# Shaping a minibinder against a protein adenylyltransferase

The starting design is a 64-residue, three-helix minibinder that lays its second helix across a protein adenylyltransferase.

Target sequence: MELEEIINILKQVNNEVKQRYKAKVKGIFGSYVRGEEHAGSDIDVLVEFEKGANLLHFVGLSLFLEEKIGIKVDVVPFDTIRKEIKEQVFKEAVYL

Starting design: MMSDEEFRKYGLEVIEMVAESLESSGKMSKKEAEYLKRKLKRLLEKFKFDEKFIERLLEWAKNQ

Predicted starting complex, target first:
Amino acid sequence: MELEEIINILKQVNNEVKQRYKAKVKGIFGSYVRGEEHAGSDIDVLVEFEKGANLLHFVGLSLFLEEKIGIKVDVVPFDTIRKEIKEQVFKEAVYL
Amino acid sequence: MMSDEEFRKYGLEVIEMVAESLESSGKMSKKEAEYLKRKLKRLLEKFKFDEKFIERLLEWAKNQ
């Protein structure tokens, strides 16, 4: 599956993501964006969670995105990224 | 300052505690709790030193 197809799927589901999981997909980053992915690689997805979100929302969102994309997904909360790597991640990210 | 190894051990303990709590309280199935642990451990390993991530996990665990 090409990167552009993944982005389009994420755009299409973001309204449902907000309604069901108190979240918004911001973009993707990591090996899939750098073209360094291999068989079995997870796709790194930047997510912003709303106030009141919990671990049930995190698990539900992770499973939902994996089902829609057909690739393993690592959901990374947008505000938890370390200061030391934050600029690098945000610079390389492909935003929706 | 906590070493990377000490932080990693702490993070692993928090992940186990949170997942066990959710399973034992009936909020997650065993299967979901195992999935959660795998995903959180992957994130911990990818983000070698991420106190904000652990703080978020603990905050989410307290959220009823």

Nothing here is measured: all structures and outcomes come from computational prediction.

The binder's Leu22, Met28, Leu36 and Leu40 cover a hydrophobic target helix bearing Leu55, Leu56, Phe58 and Val59. Alongside, binder Lys39, Arg42 and Lys46 face an acidic patch formed by target Asp42, Asp44, Glu66 and Asp74. The following binder loop passes target Arg82, and Trp60 on the third helix rests against target Phe49 and Leu55.

## Step 1: Positions 4 and 49

Mutating aspartate 4 to leucine in the first helix and phenylalanine 49 to valine in the loop gives a better predicted binder. Leu4 only grazes target Arg82, as the old phenylalanine did, while Val49 settles against target Thr80. Binder Lys48 takes over target Phe29 from its neighbour Phe47, whose backbone now hydrogen-bonds to target Arg82. Either mutation may be responsible, and both enter the current lead.

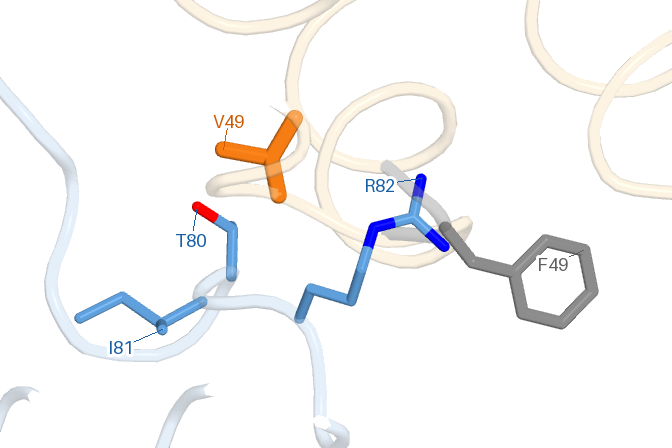
Phenylalanine 49 to valine near target Thr80 and Arg82, with the old binder overlaid on the new pose (old side chain gray, new orange, target residues blue). Here and below, any dashes link polar atoms that lie close in one sampled model; a bond that most other predictions lack is treated as absent in the text.

## Step 2: Positions 60 and 64

With tryptophan 60 to threonine and glutamine 64 to leucine, computed binding goes down. The indole spanned target Phe49, Ala53, Asn54, Leu55 and Phe58, of which threonine reaches only Leu55. At the binder's terminus, Leu64 makes less contact with target Asn54 than glutamine did.

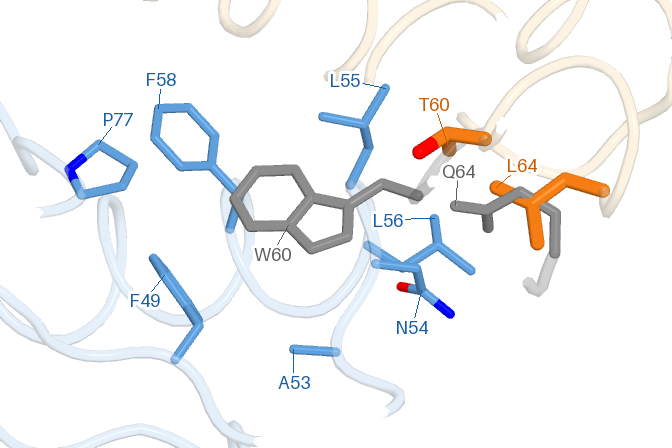
Tryptophan 60 to threonine and glutamine 64 to leucine, by target Phe49, Asn54 and Leu55.

## Step 3: Positions 4 and 36

Leucine 4 to methionine with leucine 36 to lysine is predicted to destabilize the complex. Met4 finds no lasting partner. Lys36 hydrogen-bonds to target Ser62 but gives up target Leu55 and Phe58, so a charge on this greasy surface is the likelier cause.

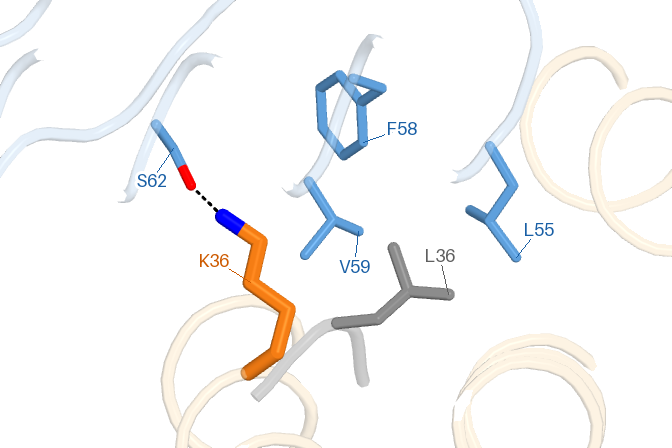
Leucine 36 to lysine, facing target Leu55, Phe58, Val59 and Ser62.

## Step 4: Position 60

Tryptophan 60 to threonine alone makes a poorer predicted binder. Again only target Leu55 stays in reach, and the hydrogen bond to the target's Ala53 backbone disappears. Threonine appears too short for this site.

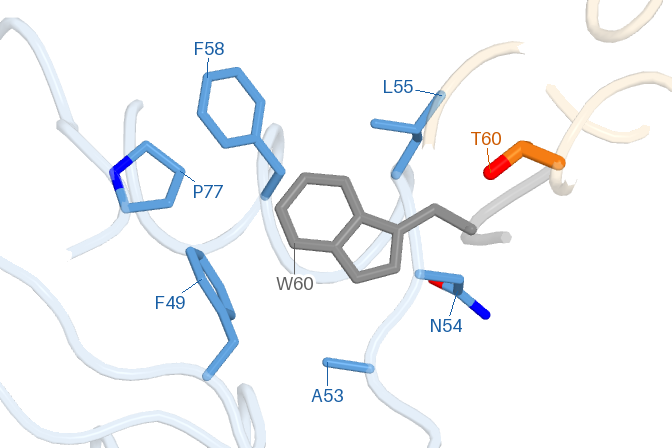
Tryptophan 60 to threonine, beside target Phe49, Ala53 and Leu55.

## Step 5: Position 48

Changing lysine 48 to leucine is expected to enhance affinity. This loop residue surrenders a salt bridge to target Asp44 and contact with target Ile85, but stays on target Phe29 and keeps its backbone hydrogen bond to target Arg82. A compact hydrocarbon probably suits the aromatic ring better than a charged chain does. Leu48 joins the current lead.

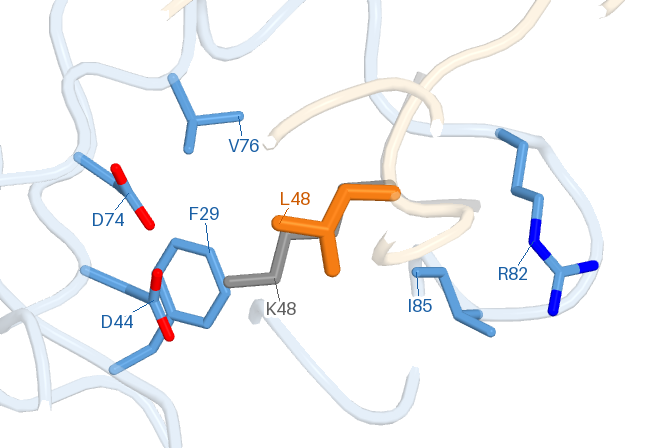
Lysine 48 to leucine, among target Phe29, Asp44, Arg82 and Ile85.

## Step 6: Positions 35 and 39

After tyrosine 35 to phenylalanine and lysine 39 to asparagine, computed binding falls sharply. Lys39 formed salt bridges with target Asp42, Glu66 and Asp74; the shorter, neutral asparagine hydrogen-bonds to target Ser62 instead. Phe35 also lacks the hydroxyl that engaged target Glu66. The lost charge pairing plausibly dominates, though it is not tested alone.

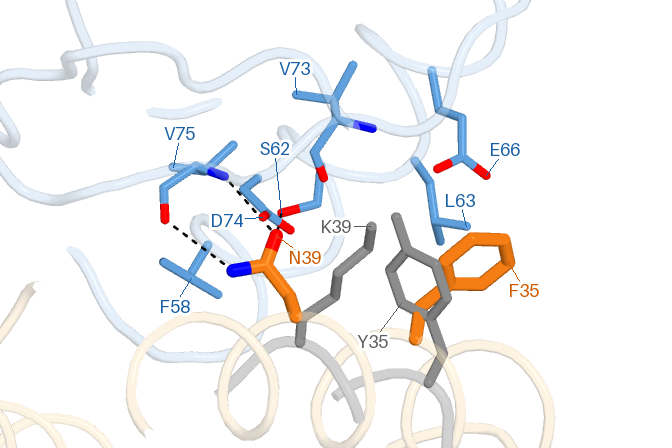
Lysine 39 to asparagine and tyrosine 35 to phenylalanine, opposite target Ser62, Glu66 and Asp74.

## Step 7: Position 49

Valine 49 to tryptophan is expected to reduce affinity. Where valine sat against target Thr80, the indole merely skims target Thr80, Ile81 and Arg82, and binder Leu48 loses its backbone bond to that arginine. The bulk seems to unseat the loop.

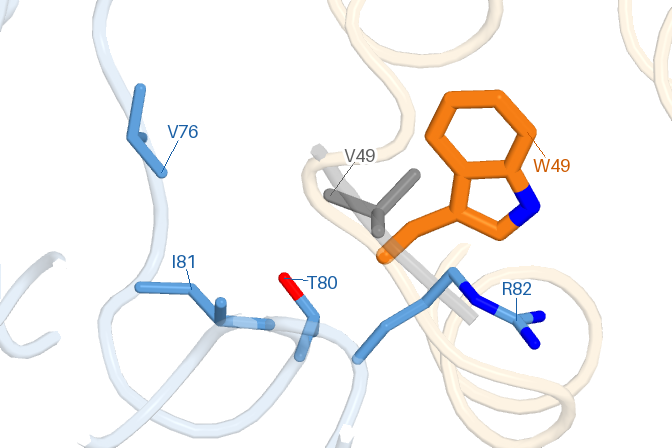
Valine 49 to tryptophan, near target Thr80, Ile81 and Arg82.

## Step 8: Positions 48 and 49

Combining leucine 48 to tyrosine with valine 49 to glutamate yields a much poorer predicted binder. Tyr48 leaves target Phe29 for target Pro77 and Thr80, while Glu49 shifts onto target Arg82. The backbone hydrogen bonds from binder residues 47, 48 and 50 vanish, suggesting that the new polar contacts cannot repay the loop's rearrangement.

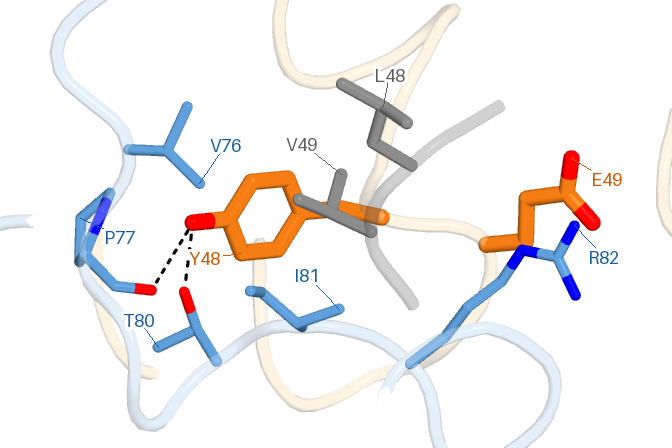
Leucine 48 to tyrosine and valine 49 to glutamate by target Pro77, Thr80 and Arg82, with the old binder overlaid on the new pose.

## Step 9: Positions 28 and 53

Methionine 28 to phenylalanine plus phenylalanine 53 to glutamine lowers computed binding. Residue 28 still covers target Leu55, Leu56 and Val59, and residue 53 still meets target Thr80, so their own contacts do not explain the result.

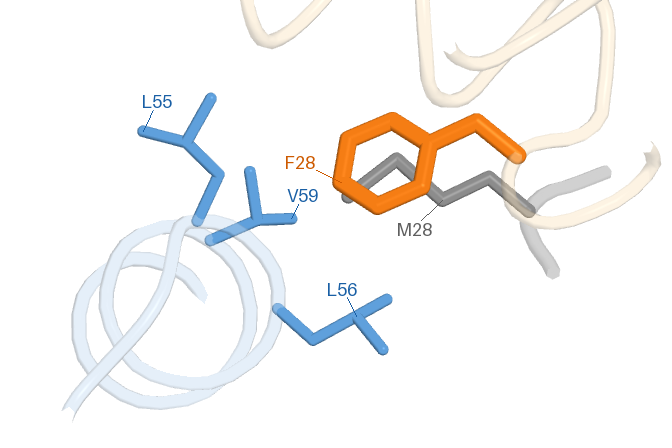
Methionine 28 to phenylalanine, over target Leu55, Leu56 and Val59.

## Step 10: Positions 36 and 46

Together, leucine 36 to tyrosine and lysine 46 to isoleucine are predicted to destabilize the complex severely. Tyr36 keeps target Leu55 but loses target Phe58 and Val59. Ile46 forfeits the salt bridges to target Asp44 and Asp74, and binder Lys39 also lets go of the latter. Weakening both the hydrophobic and charged contacts of the second helix may explain the size of the drop.

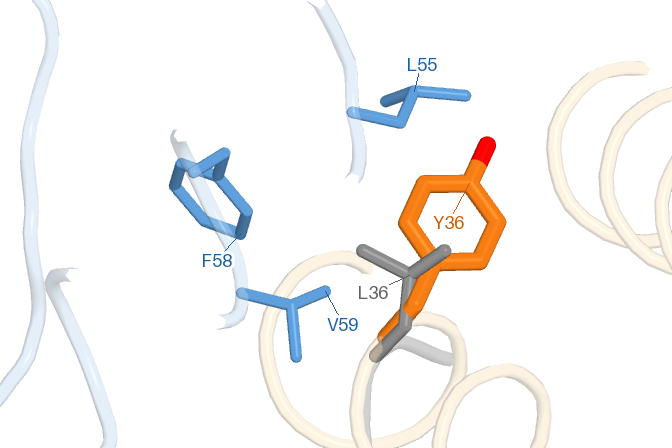
Leucine 36 to tyrosine, with target Leu55, Phe58 and Val59.

## Step 11: Positions 40 and 53

The design carrying leucine 40 to alanine and phenylalanine 53 to tryptophan is a poorer predicted binder. Alanine cannot reach target Phe58 as leucine did. Trp53 extends from the third helix to that ring and target Pro77, apparently without compensating.

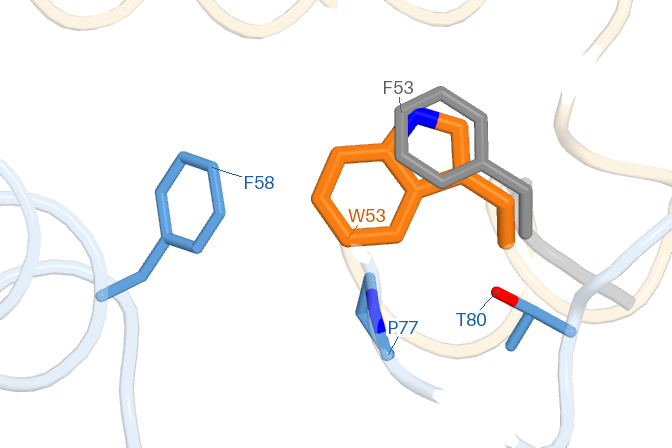
Phenylalanine 53 to tryptophan, beside target Phe58, Pro77 and Thr80.

## Step 12: Position 48

On mutating leucine 48 to tryptophan, computed binding declines. The residue retains target Phe29 and the backbone bond to target Arg82, and even adds target Ile85. These contacts offer no clear cause, though the loop may accommodate a moderate side chain more easily.

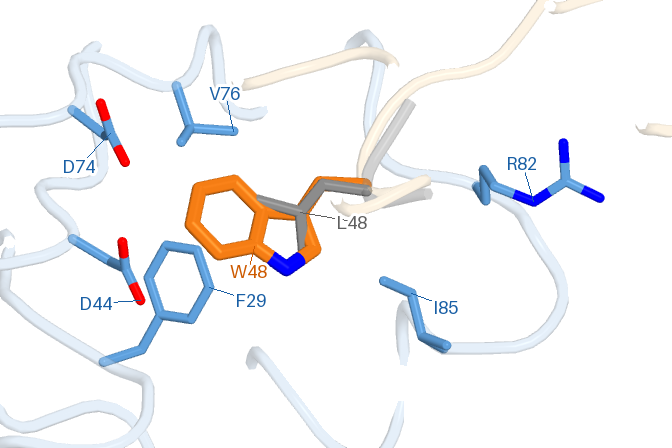
Leucine 48 to tryptophan, near target Phe29, Arg82 and Ile85.

## Step 13: Positions 35 and 49

Tyrosine 35 to phenylalanine, now paired with valine 49 to phenylalanine, is expected to reduce affinity. Phe35 keeps its packing but cannot hydrogen-bond to target Glu66. Binder Phe49 adds contact with target Val76, yet brings bulk back to the loop. Either could carry the cost.

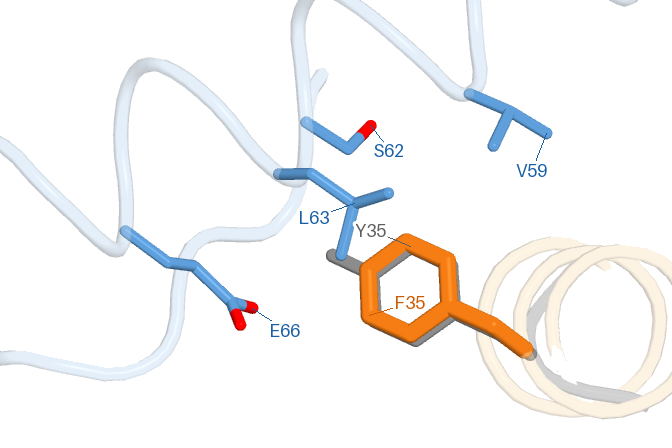
Tyrosine 35 to phenylalanine, against target Ser62, Leu63 and Glu66.

## Step 14: Positions 42 and 56

Arginine 42 to serine with arginine 56 to glycine leaves predicted binding essentially unchanged. Ser42 replaces salt bridges to target Asp42 and Asp74 with a hydrogen bond to the latter, and Gly56 drops the bridge to target Asp79. These ion pairs may contribute little, perhaps because water competes for them. The current lead keeps both arginines.

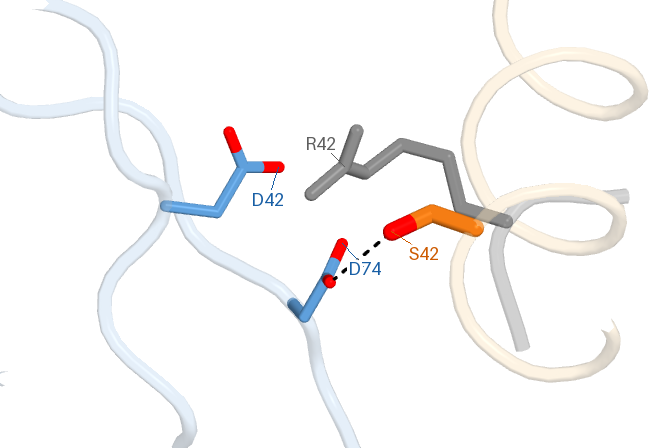
Arginine 42 to serine, facing target Asp42 and Asp74.

## Step 15: Positions 60 and 64

Tryptophan 60 to methionine with glutamine 64 to leucine is predicted to stabilize the complex. Met60 releases target Phe58 and Pro77 but holds target Phe49, Ala53, Asn54 and Leu55, gaining a backbone hydrogen bond to that leucine. Leu64 lies against target Asn54 and Leu56, where glutamine made only glancing contact with the target. Flexible methionine may let the third helix settle closer. Leu64 did not rescue threonine in step 2, but its share here is unresolved. Both mutations pass into the current lead.

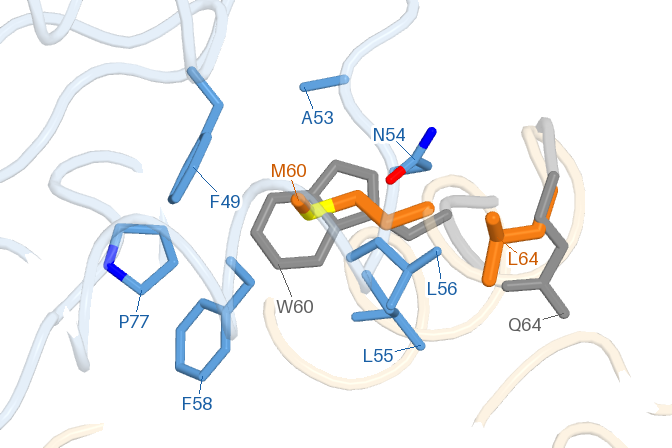
Tryptophan 60 to methionine and glutamine 64 to leucine, by target Phe49, Asn54, Leu55 and Leu56.

## Step 16: Positions 50 and 60

With aspartate 50 to asparagine and methionine 60 to histidine, computed binding drops steeply. Asn50 preserves its backbone bond to target Thr80 and adds a hydrogen bond to target Ile81. His60 bonds to the target's Ala53 backbone but loses target Phe49 and the backbone link to target Leu55, making this polar ring the likelier culprit.

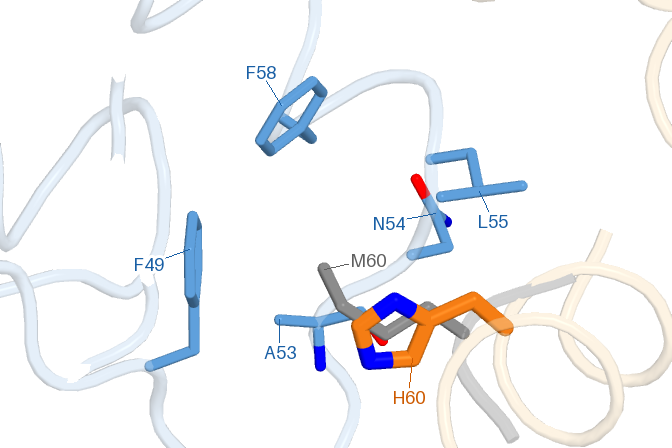
Methionine 60 to histidine, among target Phe49, Ala53 and Leu55.

## What the target wants

The best design overall comes from step 15 and is a far better predicted binder than the start. It carries Leu4, Leu48, Val49, Met60 and Leu64.

Final design: MMSLEEFRKYGLEVIEMVAESLESSGKMSKKEAEYLKRKLKRLLEKFLVDEKFIERLLEMAKNL

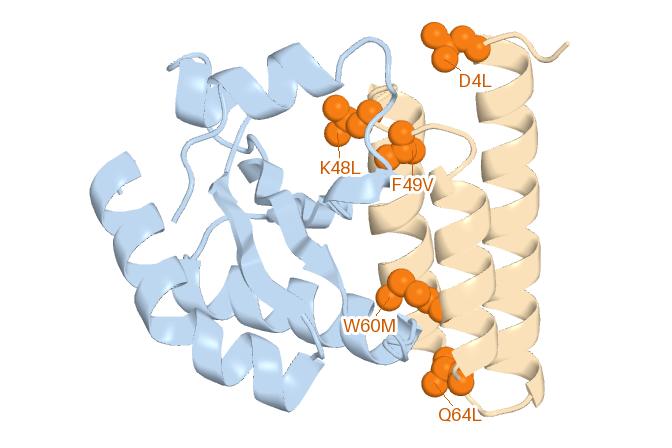
The final complex, with the target pale blue, the binder pale orange and side chains that differ from the start as orange spheres.

On the binder's second helix, the predictions favor leucines at 36 and 40 over target Phe58, lysines at 39 and 46 facing the acidic patch, and a tyrosine at 35 bonded to target Glu66. These preferences all rest on paired mutations, as does the apparent dispensability of binder Arg42 and Arg56.

In the binder's loop, they favor modest aliphatic residues at 48 and 49, with backbone hydrogen bonds to target Thr80 and Arg82 intact. Near the terminus, they favor a long, flexible hydrophobic side chain at 60 together with leucine at 64. They argue against aromatic bulk at 48 or 49, a charged or bulky residue at 36, removing the lysines at 39 and 46, and anything short or polar at 60.